# Fitting a minibinder to a Moritella phosphate transport protein

The target is the periplasmic component of an ABC-type phosphate transport system from an unclassified Moritella, possibly one domain of it: MAEIVVVVNPLGPDELTRIQVKKLYLGQAKKLPNGNLAKIYELPKQSRLHKDFHALVTGRTPAQVNAYWSKNVFTGLGQKPEVISSTQLLRRKIARNKNAIGYLDIAEVDDSVKIIYRP

The starting design is a 72-residue minibinder: SDEEDEEMITLLRFLVDFFLAYENGAVEVDEEDRPVSFDELMAIIERVGRRIRSPEAYRELLEMAREVEEAQ

Backbone model:
């Protein structure tokens, strides 16, 4: 069974609560605690990790998540999270952006990213 | 472009489907998770309609508008 963790860049925040992560991924908050805009990465909606992440962290189905972000796009409140095709690429993107946030299987975490929340 | 039109239609379909599911009682959500109102959704549909160039995309947009209006 995969253990999902939320990760950020090593220069990012040391810890976020589930509610803080949820608000970022539902477009209800835009900024990290340091005041910088968060760069939110997603995995493809058909992936098991995507489904498990949202079940554990946001409590929303993929349909609800899609509707939420569509609302934000059309009302000018935000941009959709960027979908990255693989967890390896996602980890590399987070390693290169101090304001990035994503989620991975804990087995795929290395020193290039920092765990800030375990569901 | 046709790709831009298709993307707009895809996003709009998500919003319309959630609105319809909520109006039909197929989903229950907290106040903060409610879909956009009927008026807001119709305004979004109108704005998208002004930008759509593809006849196929426009036809789908009109069908979504009809679905939303019939749910009232």
């Amino acid at each position: 069974m995969a253990e999902i963790v939320v990760v950020v860049n090593p220069l990012g925040p040391d810890e976020l609560t589930r509610i803080q992560v949820k608000k970022l991924y539902l477009g209800q908050a835009k900024k990290l605690p340091n005041g910088n805009l968060a760069k939110i990465y997603e995995l493809p909606k058909q992936s098991r990790l995507h489904k498990d992440f949202h079940a554990l962290v946001t409590g929303r189905t993929p349909a609800q998540v899609n509707a939420y972000w569509s609302k934000n796009v059309f009302t000018g409140l935000g941009q959709k999270p960027e979908v990255i095709s693989s967890t390896q690429l996602l980890r590399r993107k987070i390693a290169r952006n101090k304001n990035a946030i994503g989620y991975l299987d804990i087995a795929e975490v290395d020193d290039s990213v920092k765990i800030i929340y375990r569901p | 472009s046709d790709e831009e039109d298709e993307e707009m239609i895809t996003l709009l379909r998500f919003l319309v489907d959630f609105f319809l599911a909520y109006e039909n009682g197929a989903v229950e959500v907290d106040e903060e998770d409610r879909p956009v109102s009927f008026d807001e959704l119709m305004a979004i549909i109108e704005r998208v309609g002004r930008r759509i160039r593809s006849p196929e995309a426009y036809r789908e947009l009109l069908e979504m508008a009809r679905e939303v209006e019939e749910a009232q």

The site is a mostly helical stretch of the target from Ala63 to Thr75, bordered by Lys22 and the loop residues Gln28, Arg60 and Lys80. The binder meets it with its first two helices and the loop between them. Every structure and outcome here comes from prediction, and none has been measured.

## The first helix and its neighbors

Binder Leu11, Leu12 and Ile44 all rest against target Phe74, and Leu11 also touches target Lys80 and makes a backbone hydrogen bond to Ser70. What does L11M/L12E/I44A do? The mutant is far inferior by the score, and the binder can no longer be placed reliably. Adding a charge and shortening a side chain probably spoil the nonpolar cover around Phe74.

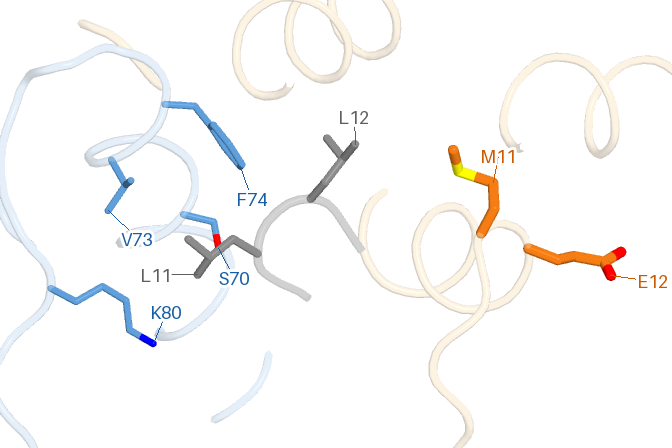
L11M/L12E laid onto the earlier pose near target Ser70, Phe74 and Lys80, with old side chains gray, new ones orange and target residues blue. Each close-up shows one of several predicted models, with close polar atoms joined by dashes; a bond that most other predictions lack is treated as absent in the text.

Binder Leu15 lies against target Ser70 and Lys71, while binder Glu32 only grazes target Arg60 and Tyr68. How does L15P/E32G/I44M fare, which also alters the Ile44 contact with target Phe74? It is predicted to be severely damaging, with no dependable binding mode. Proline inside a helix is the natural suspect, though it is not tested alone.

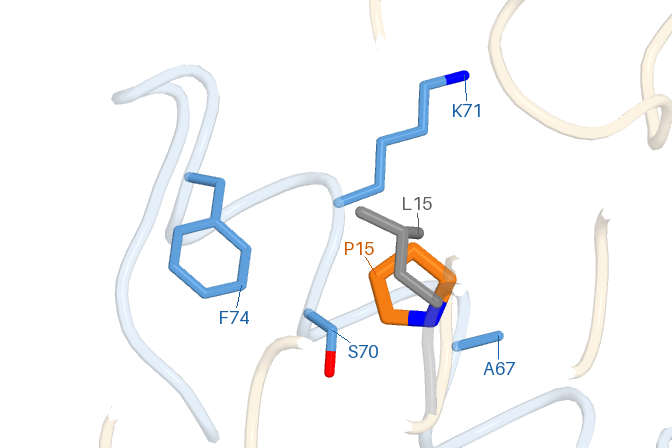
L15P overlaid on the earlier pose, beside target Ala67, Ser70 and Lys71.

In the binder's loop, Asp33 forms a salt bridge with target Arg60. What if it changes along with the leucines facing target Phe74 and Lys71, in L12R/L15A/D33L? This is computed to be highly unfavorable, and no convincing complex emerges. Giving up both nonpolar packing and a charge pair may explain it.

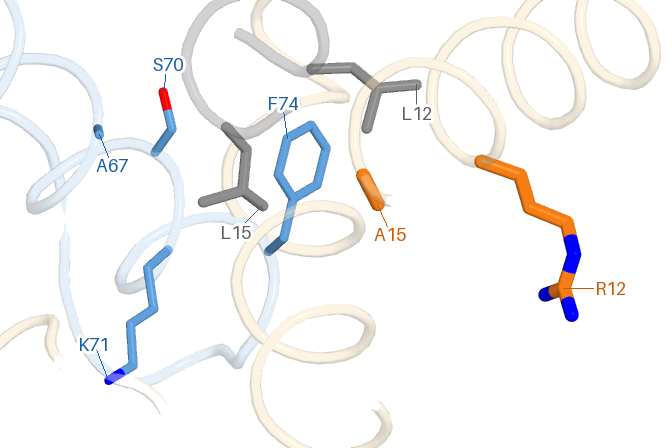
L12R/L15A on the earlier pose, with target Ser70, Lys71 and Phe74.

Binder Phe18 sits on target Ala67. Does L11F/F18N/D33S help, changing it together with the partners of target Lys80 and Arg60? The mutant is much inferior by the score, and its placement is uncertain. Crowding at position 11, reduced packing at 18 and the missing acid could each contribute.

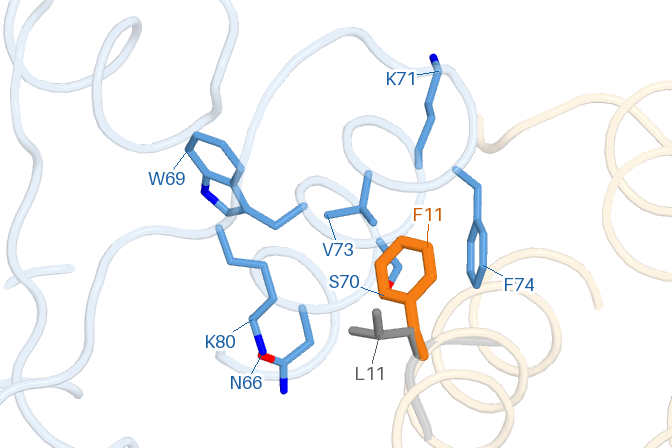
L11F superimposed on the earlier pose, among target Asn66, Ser70, Phe74 and Lys80.

What about M8Y/F18L/D33W, where binder Met8 just brushes target Phe74 and the other two residues meet target Ala67 and Arg60? It is predicted to be very damaging and leaves the binder without a settled position. Tryptophan cannot keep the salt bridge, but the blame cannot be assigned to one replacement.

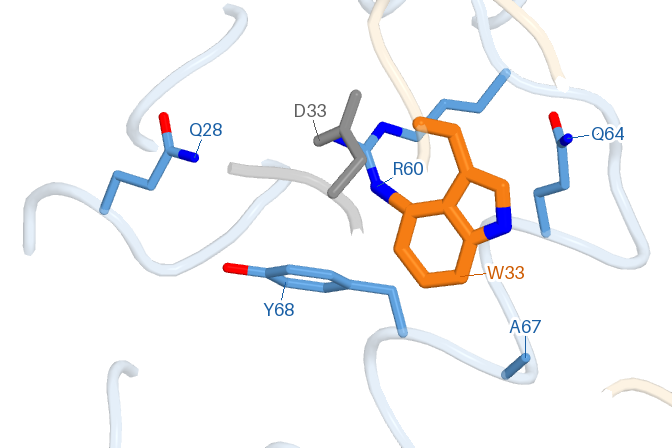
D33W with target Gln28, Arg60, Gln64 and Tyr68.

Binder Phe14 leans on target Asn66. What follows from L11T/L12M/F14L, which also replaces both leucines on target Phe74? The combination is computed to be strongly unfavorable, again without a trustworthy arrangement. Smaller side chains at 11 and 14 may give up packing and offer little in return. The starting design remains the running best.

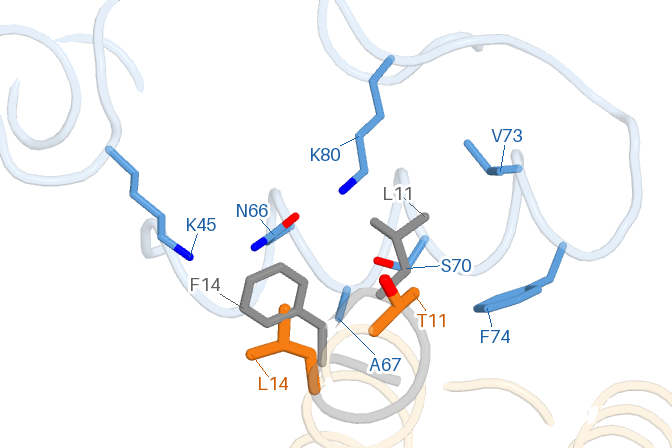
L11T/F14L near target Asn66, Ser70, Phe74 and Lys80.

Binder Glu6 has no steady partner, whereas Leu11 meets target Ser70, Phe74 and Lys80, and Phe18 meets target Ala67. Where does E6R/L11D/F18L land? It is far superior by the score and becomes the running best.

The binder shifts. Its Asp11 forms a salt bridge with target Lys80 and a hydrogen bond to Asn66 while lying against Ser70 and Phe74. Its Leu18 nestles among target Gln64, Ala67 and Tyr68, and its Arg6 stays unengaged. Binder Phe14 now also reaches target Ala63 and Ala67, and binder Tyr22 hydrogen-bonds to target Arg60. The new charge pair is a plausible cause, although the replacements cannot be separated.

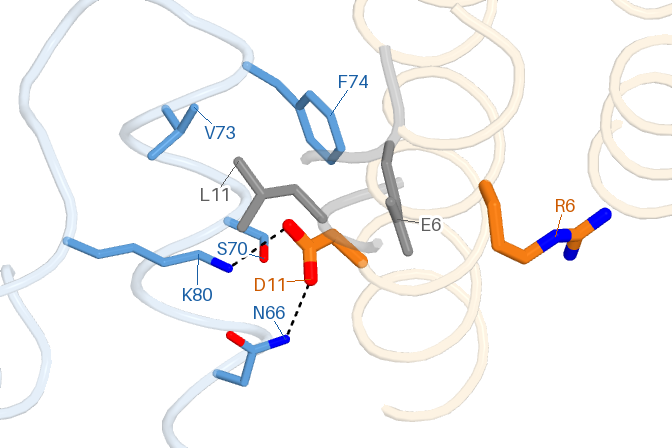
E6R/L11D, shown with target Asn66, Ser70, Phe74 and Lys80.

## Around target Asn66 and the binder's loop

Binder Phe14 now spans target Ala63, Asn66 and Ala67, and binder Leu12 and Val48 flank target Phe74. How does L12Y/F14I/V48Y compare? It is predicted to be highly damaging, and no reliable complex results. Two tyrosines may be too bulky for the space around Phe74.

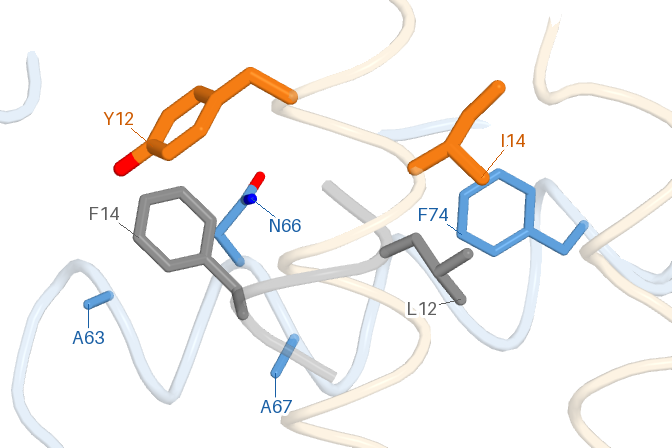
L12Y/F14I laid over the earlier pose, with target Ala63, Asn66, Ala67 and Phe74.

Suppose that same ring over target Asn66 gives way to a small acid. What does F14D do alone? It is computed to be strongly favorable and is carried forward. Binder Asp14 still touches target Ala63 and Ala67 and now hydrogen-bonds to Asn66, whose amide apparently prefers a short polar partner to an aromatic face.

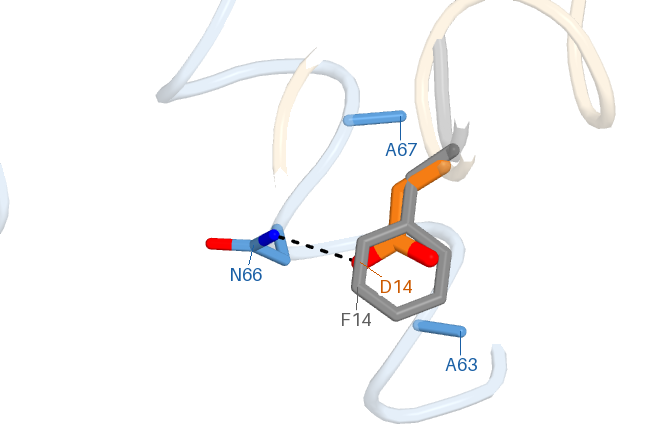
F14D beside target Ala63, Asn66 and Ala67.

Val29 and Asp30 in the binder's loop, like Tyr58 in its third helix, make no lasting contact with the target. What comes of V29I/D30P/Y58R? The mutant is superior by the score and takes over as the running best. Only Ile29 gains a contact, against target Arg60. Binder Tyr22 loses its hydrogen bonds to target Arg60 and Tyr68, and binder Asp33 loses its bridge to Arg60. New packing or a loop stiffened by proline might outweigh these losses, but the contacts do not settle it.

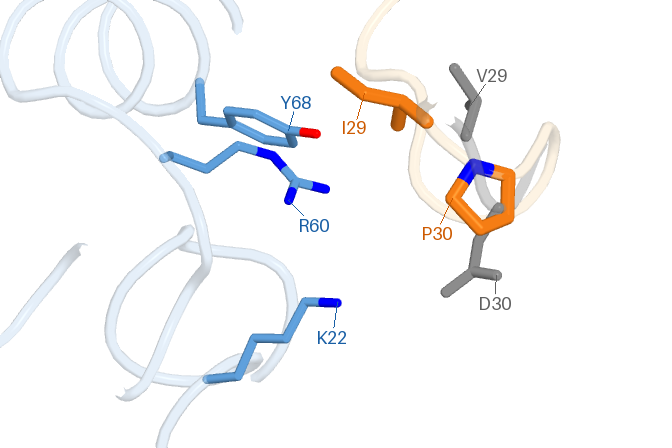
V29I/D30P with target Lys22, Arg60 and Tyr68.

Binder Asp14 hydrogen-bonds to target Asn66, between Ala63 and Ala67. What happens when D14K reverses its charge? The replacement is predicted to be severely damaging. Lys14 touches target Ala63 and Asn66, but lacks the hydrogen bond and comes close to target Lys45. That loss and the repulsion likely outweigh the salt bridges gained from binder Asp33 and Glu40 to target Arg60 and Lys71.

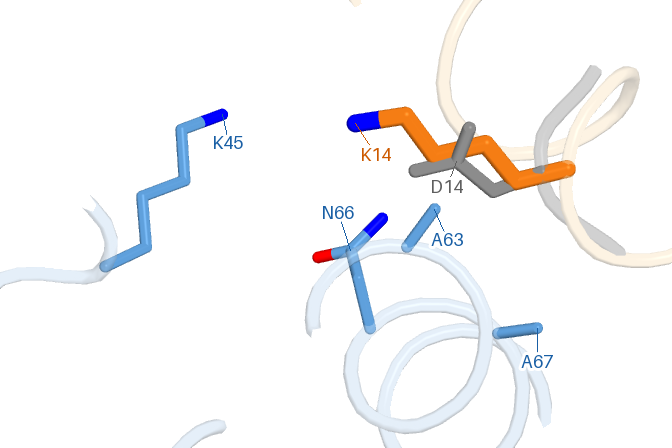
D14K among target Lys45, Ala63, Asn66 and Ala67.

Binder Leu18 contacts target Gln64, Ala67 and Tyr68, and binder Glu32 skims target Gln28. Binder Pro35 rests on target Tyr68, with a backbone hydrogen bond to Lys71. Is L18E/E32K/P35L a gain or a loss? It is computed to be unfavorable. Leu35 keeps that bond and packs more widely, but Glu18 hardly reaches the target and Lys32 finds no partner. Binder Ile29 leaves target Arg60, and binder Asp33 loses links to target Lys22 and Tyr68. These losses seem to outweigh a new bridge from binder Glu40 to target Lys71.

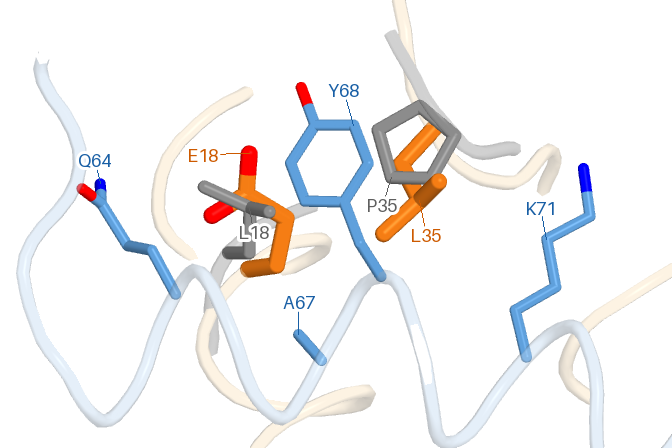
L18E/P35L facing target Gln64, Ala67, Tyr68 and Lys71.

What if Leu18 changes in different company, as L12V/L18E/V36M, which also alters binder residues on target Phe74 and Lys71? This mutant is far inferior by the score. Val12 and Met36 keep those partners, but Glu18 again makes only glancing contact, and binder Ile29 and Pro35 lose their holds. Together, the two mutants suggest that position 18 needs nonpolar packing, though neither isolates it.

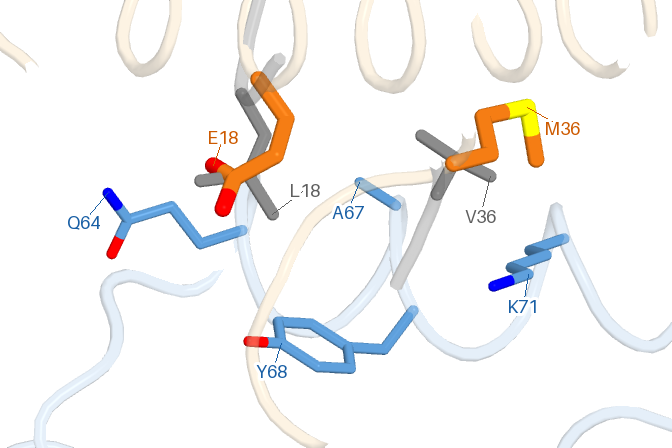
L18E/V36M against target Gln64, Ala67, Tyr68 and Lys71.

What does D14W do, putting a large ring in place of the acid bonded to target Asn66? It is predicted to be very damaging, and the binder has no credible placement. Tryptophan removes the charge and is probably too large for this spot.

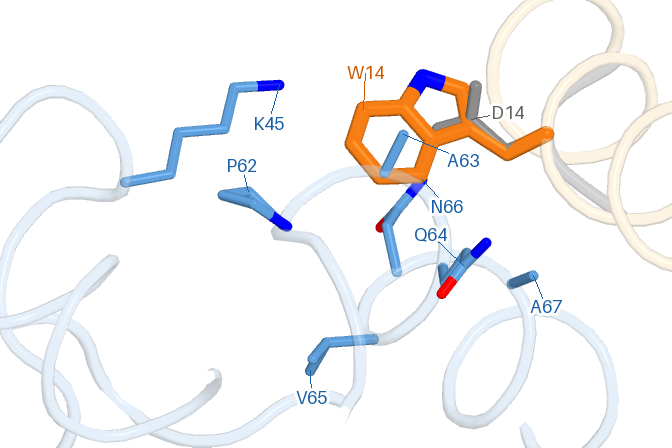
D14W set on the earlier pose, near target Lys45, Ala63, Asn66 and Ala67.

Binder Asp11 and Asp14 both hydrogen-bond to target Asn66, and Asp11 pairs with target Lys80; binder Glu70 has no steady contact. How does D11Q/D14E/E70A turn out? It is computed to be highly unfavorable. Gln11 retains only target Phe74, Glu14 keeps its hydrogen bond but leaves the target's alanines, and Ala70 stays unengaged. Binder Leu15 and Leu18 also lose packing, although the loop gains contacts. The missing Lys80 bridge and the longer acid at 14 may both matter.

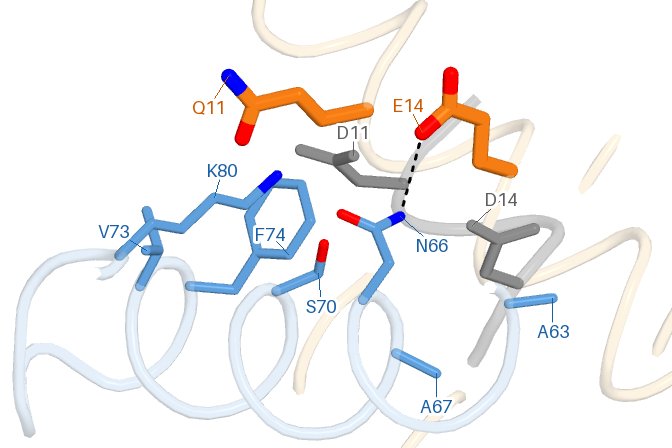
D11Q/D14E with target Ala63, Asn66, Phe74 and Lys80.

## The second helix and the rim of the site

Binder Leu12 and Ile44 touch target Phe74, with Ile44 also reaching Thr75, while binder Pro35 holds target Tyr68 and Lys71. What is the effect of L12T/P35F/I44M? It is much inferior by the score, with no well-defined complex. Disturbing the loop and the cover around Phe74 together is a possible cause.

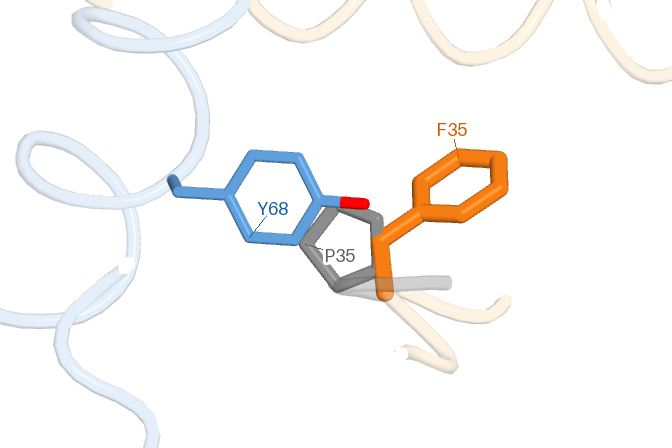
P35F placed on the earlier pose, next to target Tyr68.

Binder Arg47 hydrogen-bonds to the backbone of target Phe74. What happens when R47Q removes its charge? The replacement is predicted to be tolerated, doing about as well as the running best, and is not carried forward. Gln47 makes the same bond, which suggests that the charge is dispensable.

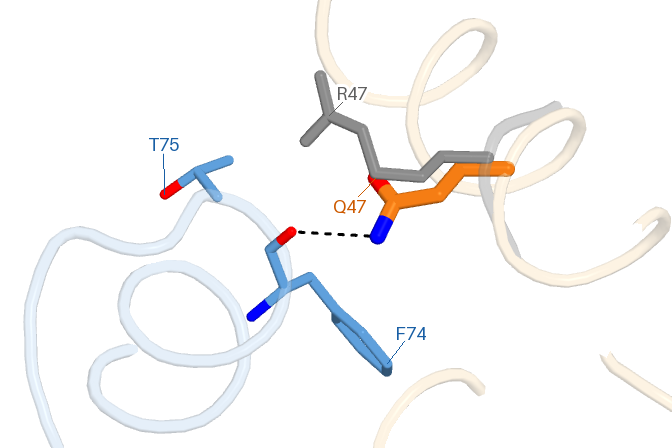
R47Q beside target Phe74 and Thr75.

In the binder's loop, Val27 only brushes target Gln64. What does V27Y bring? It is computed to be unfavorable. Tyr27 hydrogen-bonds to Gln64 and binder Asp33 regains its bridge to target Arg60, but binder Ile29 comes off that arginine. The loop may be trading useful packing for less valuable polar contacts.

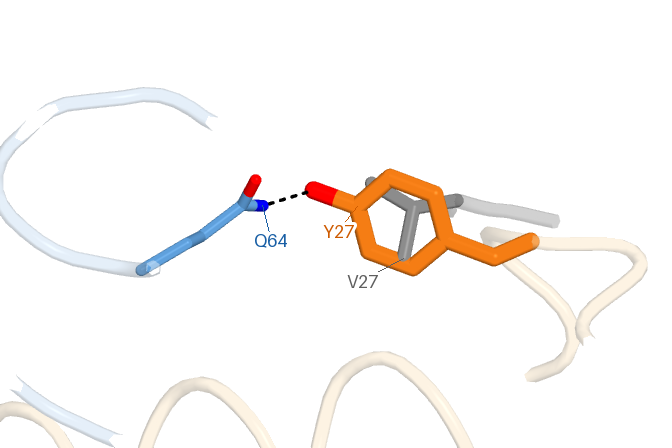
V27Y next to target Gln64.

How does D11E/D14F/R47K fare, changing the binder residues bonded to target Lys80, Asn66 and the Phe74 backbone? It is predicted to be severely damaging. Glu11 keeps the salt bridge and hydrogen-bonds to target Ser70, and Lys47 keeps its bond to the backbone. Phe14 covers target Ala63, Asn66 and Ala67, but neither it nor Glu11 hydrogen-bonds to Asn66, and binder Leu15 and Leu18 lose packing. Undoing the favorable F14D probably explains part of the decline.

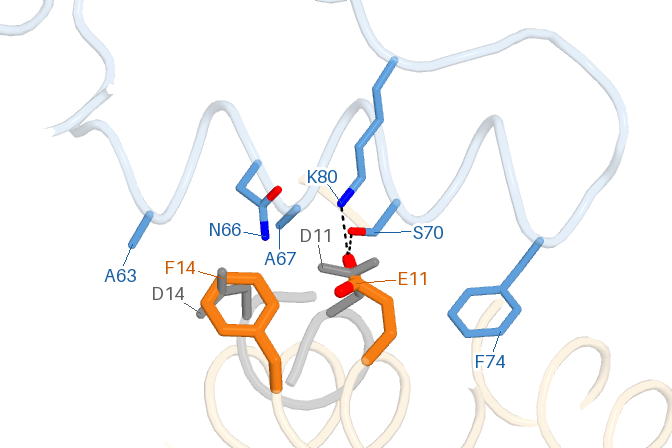
D11E/D14F near target Asn66, Ser70, Phe74 and Lys80.

## The whole interface

The best design carries E6R/L11D/F14D/F18L/V29I/D30P/Y58R. It is far superior to the start by the score, and its interface is predicted with confidence.

Its sequence is: SDEEDREMITDLRDLVDLFLAYENGAVEIPEEDRPVSFDELMAIIERVGRRIRSPEARRELLEMAREVEEAQ

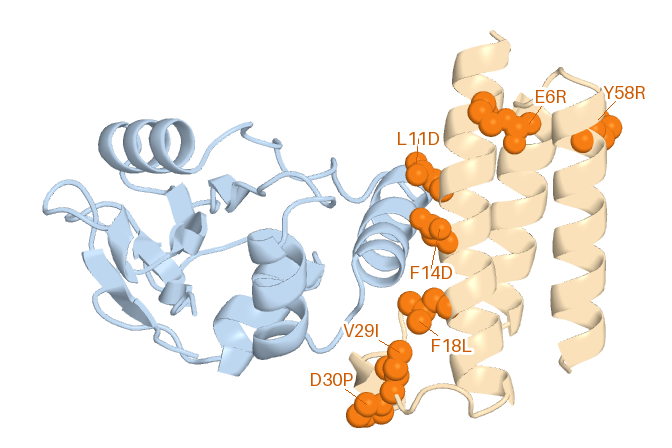
The whole final complex, with the target pale blue, the binder pale orange and side chains that differ from the start as orange spheres.

What, then, does this target want? The predictions favor short acids at binder positions 11 and 14, both hydrogen-bonding to target Asn66, with Asp11 also pairing with target Lys80. The evidence is firmest at 14, where single replacements put aspartate well ahead of phenylalanine, lysine and tryptophan.

Around these acids, the predictions favor moderately sized nonpolar side chains. Binder Leu15 and Leu18 lie along the target helix near Ala67, while binder Leu12, Ile44 and Val48 surround target Phe74. Position 47 donates a hydrogen bond to that residue's backbone, and arginine or glutamine serves. In the binder's loop, Ile29 rests on target Arg60, Asp33 pairs with target Lys22, and Pro35 and Val36 together cover target Tyr68 and Lys71.

The predictions argue against positive charge or bulk at binder position 14 and against tyrosine at 27. Less certainly, because these replacements come only in combinations, they also disfavor an acid at 18, proline at 15, and charged or oversized replacements for the nonpolar residues around target Phe74.